# Shaping a nanobody against a Neobacillus dehydratase

A tryptophan near the amino terminus marked the binding site on 4a-hydroxytetrahydrobiopterin dehydratase from Neobacillus. Around it lay a short strand, a glycine-containing loop and a helix bearing both greasy and acidic side chains. However plausible they seem, all structures and binding effects described here were computed, not measured.

Target sequence: MRDKWIERKYMFKDYLQGIQFVSAIGQIAEANQHHPFINVQYKAVTVSLSSWAAKGVTALDIDVAVEFEKTYEQVNHTISSSD

Starting nanobody: QVQLVESGGGLVQAGDSLRLSCAASGRTSSIRAMAWFRQAPGKEREFVAAITWKYGIPYYADSVRGRFTISKDNAKNTVNLRMNSLKSEDTAIYYCAALVSKNGYSIFDPDGYNYWGQGTQVTVSS

Here is the predicted structure of the unmutated complex.
């Protein structure tokens, strides 16, 4: 089964950054009508994507995974409002 | 429109190694994944290995796992397949393919791939 998934473990500085990330990727998943498995273990969030109908990874999984990576970069990178 | 140029095929003996390369040009920013497929005489084209384009996540057919390594060189838009411990059953024409369209096929299915190289022959003698 793992060979048929795009999976990434995301590390965060604090718990609430991880929850913010989960909320943001939830919005992306809903917009694409394509939902990952999400596991939250304190400051670590593991996200897994696959396409059941194709029995593996598709272009949609790749596209959604790229958006999740962009989201992680935004959440993990803070731009001060004083800038 | 993506162009793919394969290289590195040849005749080797069982147990030897080979390195195949596939250079991509054109609209390479549209590539979602690159893959190697192979076709032996009288057989259907079968999946060998794939790599996602942006983040380089590799996938392998069970028959080659542990022996073959797919990698990409971002600077050269090149995907490589290092083939170790070659066996006679690895004899085939190896094709490089690029997934560009947003379709419902898995990355293991040749029908989902939009652009193909001309193929390079790998022959493994016992």
């Amino acid at each position: 089964m793992r060979d048929k998934w795009i999976e990434r473990k995301y590390m965060f500085k604090d718990y609430l950054q991880g929850i913010q990330f989960v909320s943001a990727i939830g919005q992306i998943a809903e917009a694409n009508q394509h939902h990952p498995f999400i596991n939250v273990q304190y400051k670590a969030v593991t996200v897994s994507l696959s396409s059941w109908a194709a029995k593996g990874v598709t272009a949609l999984d790749i596209d959604v995974a790229v958006e999740f990576e962009k989201t992680y970069e935004q959440v993990n990178h803070t731009i001060s409002s004083s800038d | 429109q993506v162009q793919l140029v394969e290289s590195g095929g040849g005749l080797v003996q069982a147990g030897d190694s080979l390195r195949l390369s596939c250079a991509a040009s054109g609209r390479t920013s549209s590539i979602r994944a690159m893959a190697w497929f192979r076709q032996a005489p009288g057989k259907e084209r079968e999946f060998v290995a794939a790599i996602t384009w942006k983040y380089g996540i590799p996938y392998y057919a069970d028959s080659v796992r542990g022996r073959f390594t797919i990698s990409k060189d971002n600077a050269k838009n090149t995907v490589n397949l290092r083939m170790n411990s070659l066996k006679s059953e690895d004899t085939a024409i190896y094709y490089c393919a690029a997934l560009v369209s947003k379709n419902g096929y898995s990355i293991f299915d040749p029908d989902g791939y939009n652009y193909w190289g001309q193929g390079t022959q790998v022959t493994v003698s016992s």

Residues are numbered sequentially along each chain, without an antibody numbering scheme. All mutations were in the nanobody, whose starting sequence was the first lead.

## Trial 1

Y59→L/S106→M/I107→F was predicted to be severely damaging. In CDR2, Y59 had rested against target D3, W5 and V57 and hydrogen-bonded to the W5 backbone. In CDR3, I107 had met target V57 through both backbone and side chain, while S106 only grazed that loop. The variant could not be placed reliably, and no single mutation could be blamed.

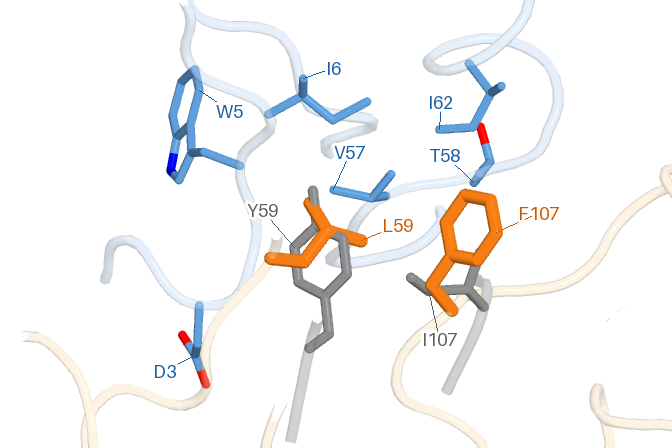
Y59→L and I107→F near target D3, W5 and V57, with old side chains gray, new ones orange and target residues blue. In every panel, a dashed line is a polar contact in that particular model; some don't hold up in repeat predictions, and the text doesn't count them.

## Trial 2

With R32→K/Y55→K/F108→I, computed binding fell sharply. R32 in CDR1 had formed a salt bridge with target D63 and lain against target A59 and I62. Nanobody Y55 had covered target V66 and E69, and F108 had touched target K4. Although lysine preserved the charge at position 32, no dependable binding geometry emerged.

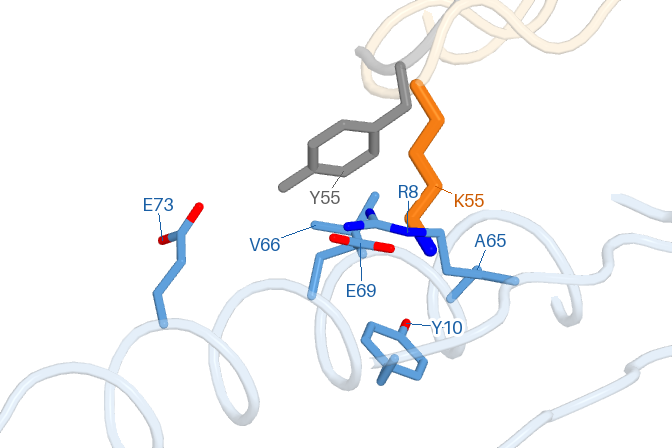
Y55→K, laid onto the earlier design's pose, near target R8, V66 and E69.

## Trial 3

L99→E/K102→N/S106→W made the modelled interaction much weaker, leaving the nanobody's position uncertain. These mutations removed the salt bridge from K102 to target D63, put an acid near target A59 and I62, and added bulk beside the target loop. Any of these could have contributed.

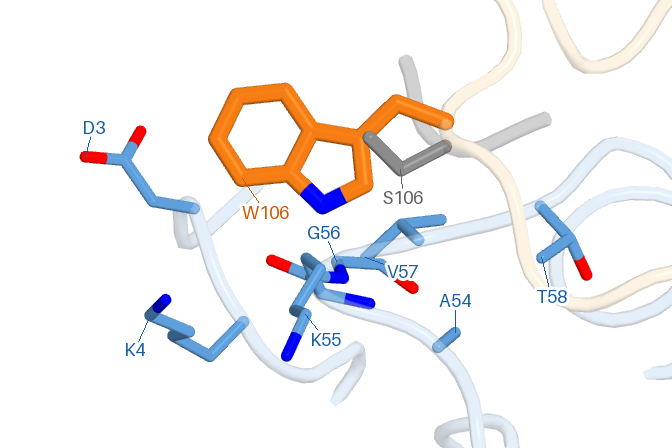
S106→W beside the target loop from A54 to T58.

## Trial 4

Computed binding dropped steeply for Y59→F/N103→H/I107→L. Nanobody N103 had only brushed target T58 and A59, but Y59 and I107 both met target V57. Phenylalanine lacks tyrosine's hydroxyl and leucine branches differently from isoleucine, so even these conservative changes may have mattered. No credible complex was available to check.

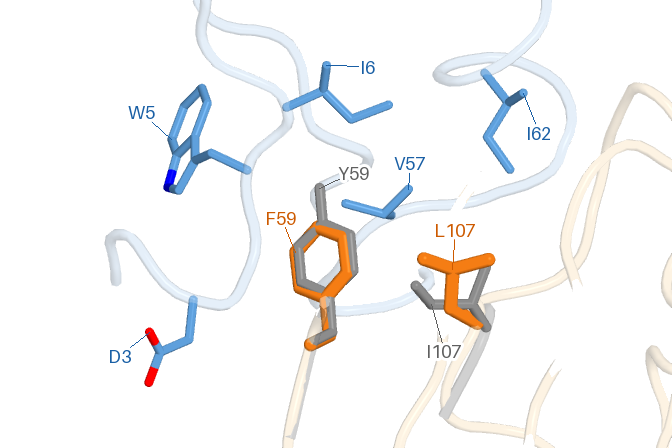
Y59→F and I107→L, laid onto the earlier design's pose, near target W5 and V57.

## Trial 5

T52→L/I57→D/S106→P was predicted to be advantageous, and this variant became the current lead. Leucine 52 kept threonine's contact with target I62 and also reached target I6, a suitably hydrophobic partner. Nanobody I57 had scarcely met the target, whereas aspartate formed a salt bridge with target R8. Proline 106 settled against target G56, perhaps stiffening CDR3.

Nanobody Y55 also gained contact with target R8, while R32 lost some packing against target D63 but kept the salt bridge. The gain belonged to the three mutations together.

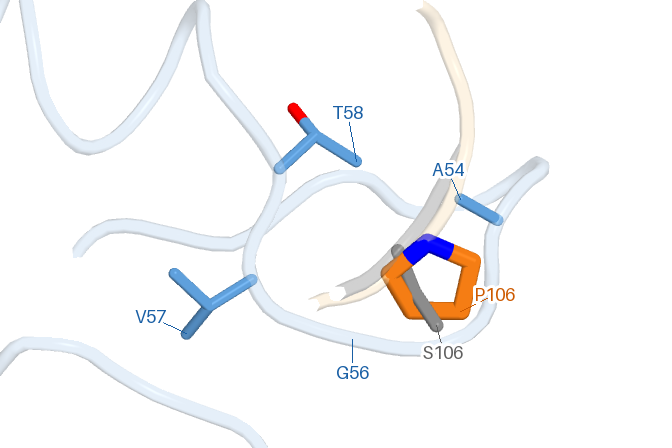
S106→P beside target A54, G56, V57 and T58.

## Trial 6

R32→I/Y55→K/K102→N sent computed binding far below the current lead, with no reliable placement. Nanobody R32 and K102 had both paired with target D63, and neither replacement carried a charge. Leaving that acid unpartnered was a plausible cause, though Y55's ring was also removed from target R8, V66 and E69.

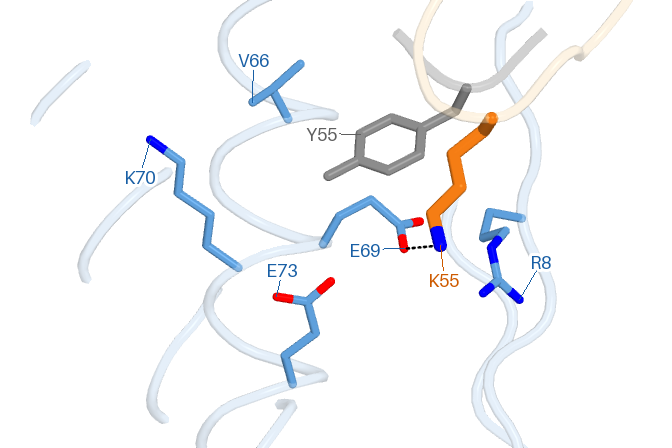
Y55→K near target R8, V66 and E69.

## Trial 7

D57→N weakened the modelled interaction. Asparagine, similar in size but neutral, lost the salt bridge to target R8 and only skimmed target I6 and E7. Nanobody Y55, Y59 and K102 also lost contact with target R8, W5 and A59, respectively. The negative charge apparently helped seat this lead.

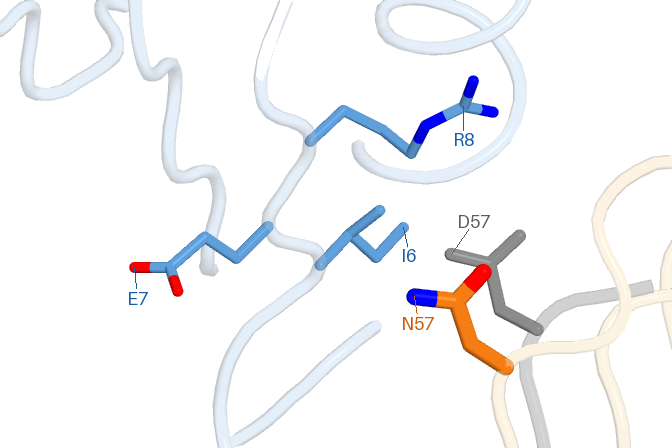
D57→N near target I6, E7 and R8.

## Trial 8

I107→G alone was predicted to be highly damaging, and the complex could no longer be modelled with confidence. Glycine could in principle still make the backbone hydrogen bond to target V57, but had no side chain to lay against it. The isoleucine probably supplied both hydrophobic contact and the rigidity to align that bond.

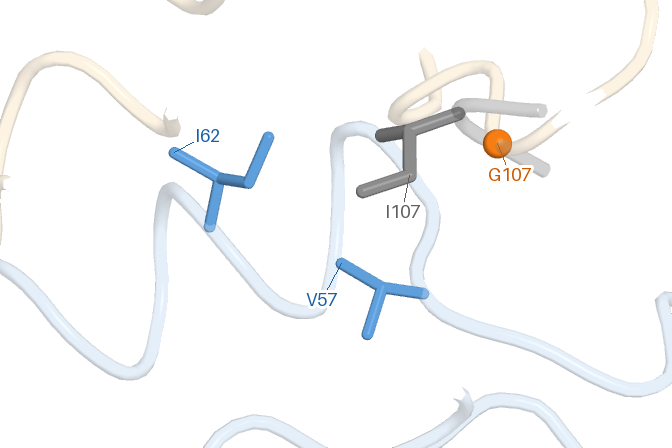
I107→G, laid onto the earlier design's pose, near target V57 and I62.

## Trial 9

G104→L was predicted to be tolerated, with essentially no change, and was not carried forward. Like glycine, leucine hardly reached target A54 and T58. Nanobody P106 gained contact with target A54, while K102 lost its hold on target A59, L60 and D63. That salt bridge was apparently dispensable here.

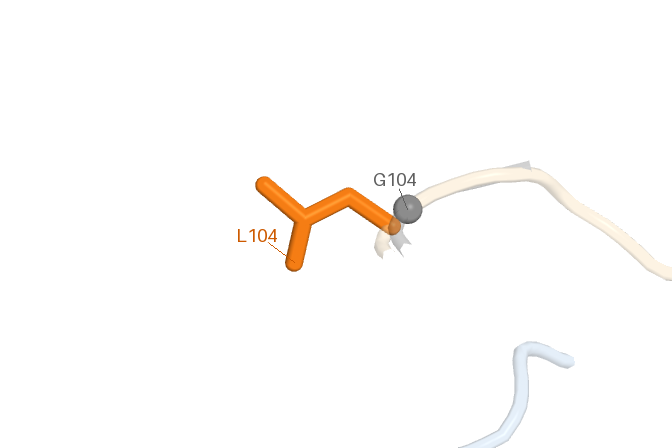
G104→L, with no target residue close enough to be drawn.

## Trial 10

K54→Y/K102→M/G104→I lowered computed binding greatly. Tyrosine 54 touched target V66 and E69 and removed a positive charge near target K70, but nanobody Y55 lost contact with that valine. Methionine 102 lay against target A59, L60 and D63 without a salt bridge, and isoleucine 104 stayed peripheral. Crowding between the tyrosines or the lost charge pairing might have been responsible.

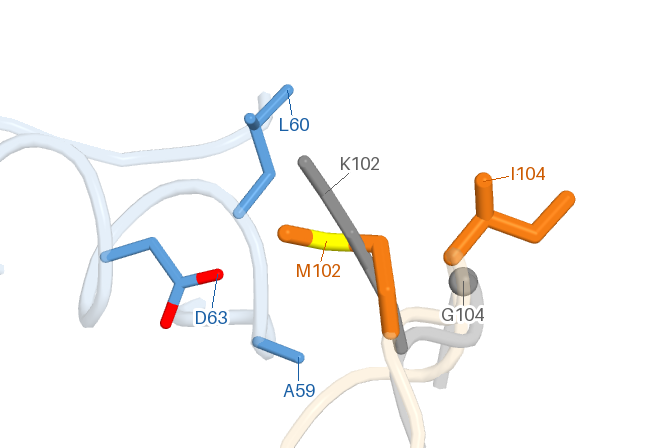
K102→M and G104→I with target A59, L60 and D63.

## Trial 11

The modelled interaction was far weaker after R32→N/Y55→T/D57→I, and the binding mode was unresolved. The mutations removed charged partners for target D63 and R8 and shortened the side chain facing target V66 and E69. The D57 loss echoed trial 7, but its share could not be separated.

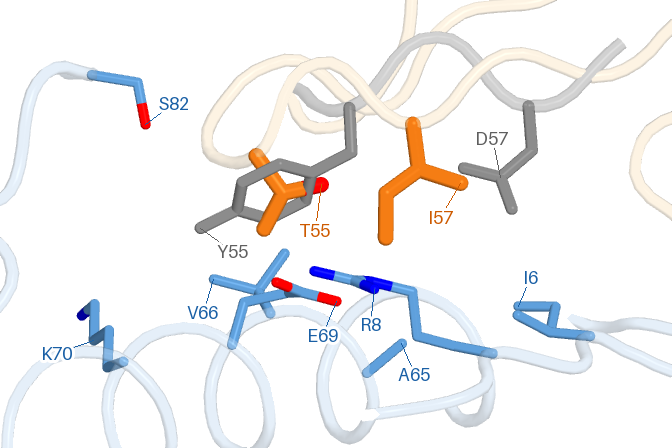
Y55→T and D57→I near target I6, R8, V66 and E69.

## Trial 12

L99→M/I107→M/F108→R was predicted to be very damaging and gave no trustworthy complex. Nanobody L99 and F108 had made only marginal contact with the current target surface. Flexible methionine may have fitted target V57 less well than isoleucine, and arginine brought a positive charge near target K55.

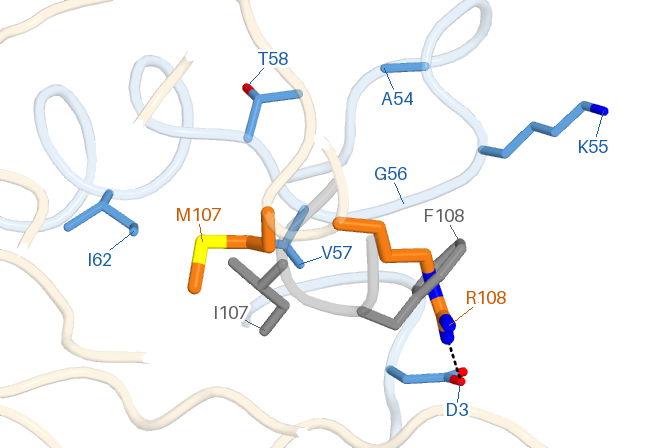
I107→M and F108→R near target K55, G56 and V57.

## Trial 13

N103→L drove computed binding down sharply. Leucine made firmer contact with target A59, and nanobody R32 regained packing against target D63, but K102 lost that acid along with target A59 and L60. Since trial 9 absorbed the same K102 losses, the contacts did not explain the drop. Asparagine may have helped shape CDR3.

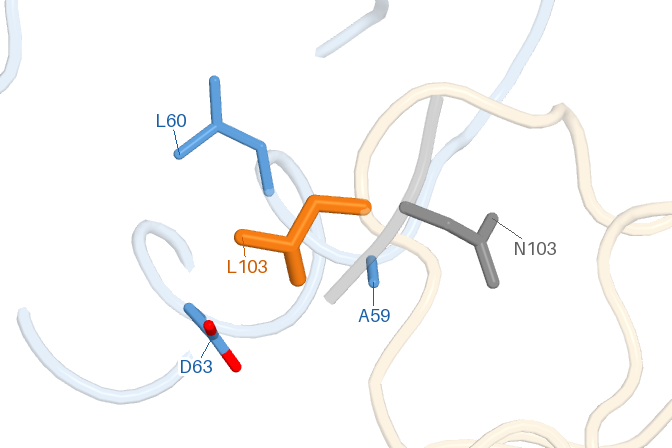
N103→L near target A59, L60 and D63.

## Trial 14

P106→L left the modelled interaction much weaker, with no secure placement. Proline had nestled against target G56, next to the backbone pairing made by nanobody I107. Serine had permitted a complex, whereas methionine and tryptophan appeared only in poorly scoring combinations, suggesting that the position suited a compact residue.

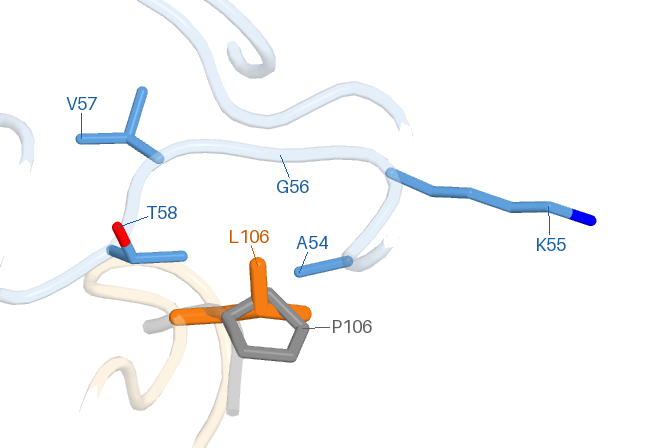
P106→L beside target K55, G56 and V57.

## Trial 15

For Y55→D/Y59→L/Y105→I, computed binding plunged and the pose was indeterminate. Aspartate 55 brought a like charge toward target E69, and leucine 59 again removed the ring beside target W5. Nanobody Y105 had merely skirted target V57 and T58, making the first two mutations the likelier culprits.

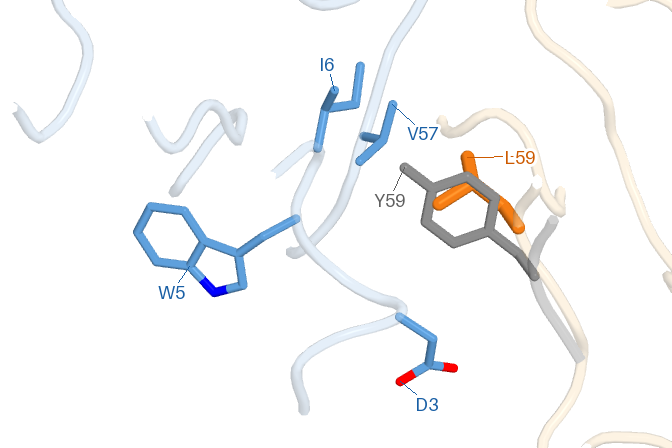
Y59→L near target D3, W5, I6 and V57.

## Trial 16

Y55→R strengthened the modelled interaction and became the current lead. Arginine gave up tyrosine's contacts with target R8 and V66, but stayed against target E69, formed a salt bridge with it and hydrogen-bonded to the backbone of target E7. These bonds apparently outweighed the loss of the salt bridge between nanobody D57 and target R8. Lysine had been tried here only alongside other mutations, so whether charge alone would suffice remained open.

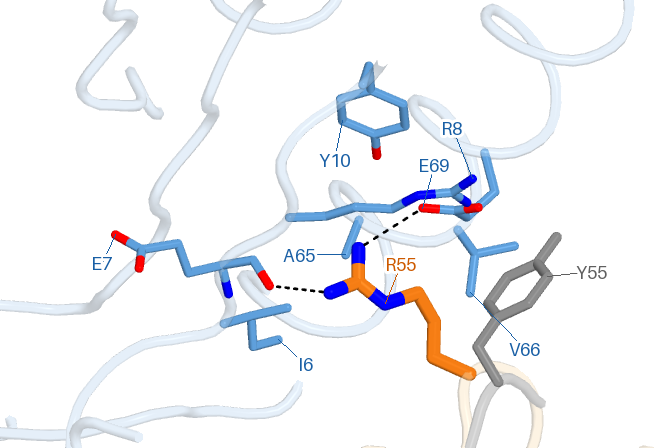
Y55→R near target E7, R8, V66 and E69.

## The resulting design

The best design overall carried T52→L/Y55→R/I57→D/S106→P. Its predicted binding was far stronger than at the start, and its interface was modelled with confidence.

Final nanobody: QVQLVESGGGLVQAGDSLRLSCAASGRTSSIRAMAWFRQAPGKEREFVAAILWKRGDPYYADSVRGRFTISKDNAKNTVNLRMNSLKSEDTAIYYCAALVSKNGYPIFDPDGYNYWGQGTQVTVSS

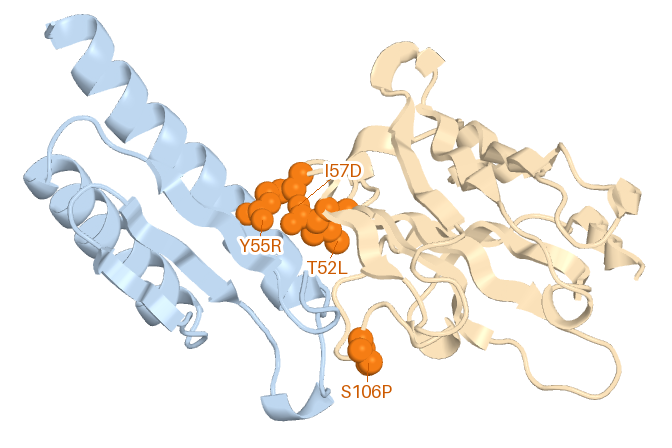
The final complex, with the target pale blue, the nanobody pale orange and the changed side chains as orange spheres.

## What the target wanted

The predictions favored positive side chains facing the target's acids: nanobody R55 at target E69, R32 and K102 at target D63, and framework R65 at target D3. Of these, only R55 was tested alone. Aspartate at nanobody position 57 was preferred to asparagine while it paired with target R8, although the final model lacked that bridge.

They also favored closely fitted nonpolar contacts: nanobody L52 against target I6 and I62, compact P106 against target G56, and I107 against target V57 with its backbone hydrogen bond intact. Nanobody Y59 was best kept beside target W5, though it was only changed in combinations.

The clearest changes to avoid were glycine at nanobody position 107 and leucine at 103 or 106. Added hydrophobic bulk at the edge of CDR3 brought no predicted benefit, even where it created a new contact.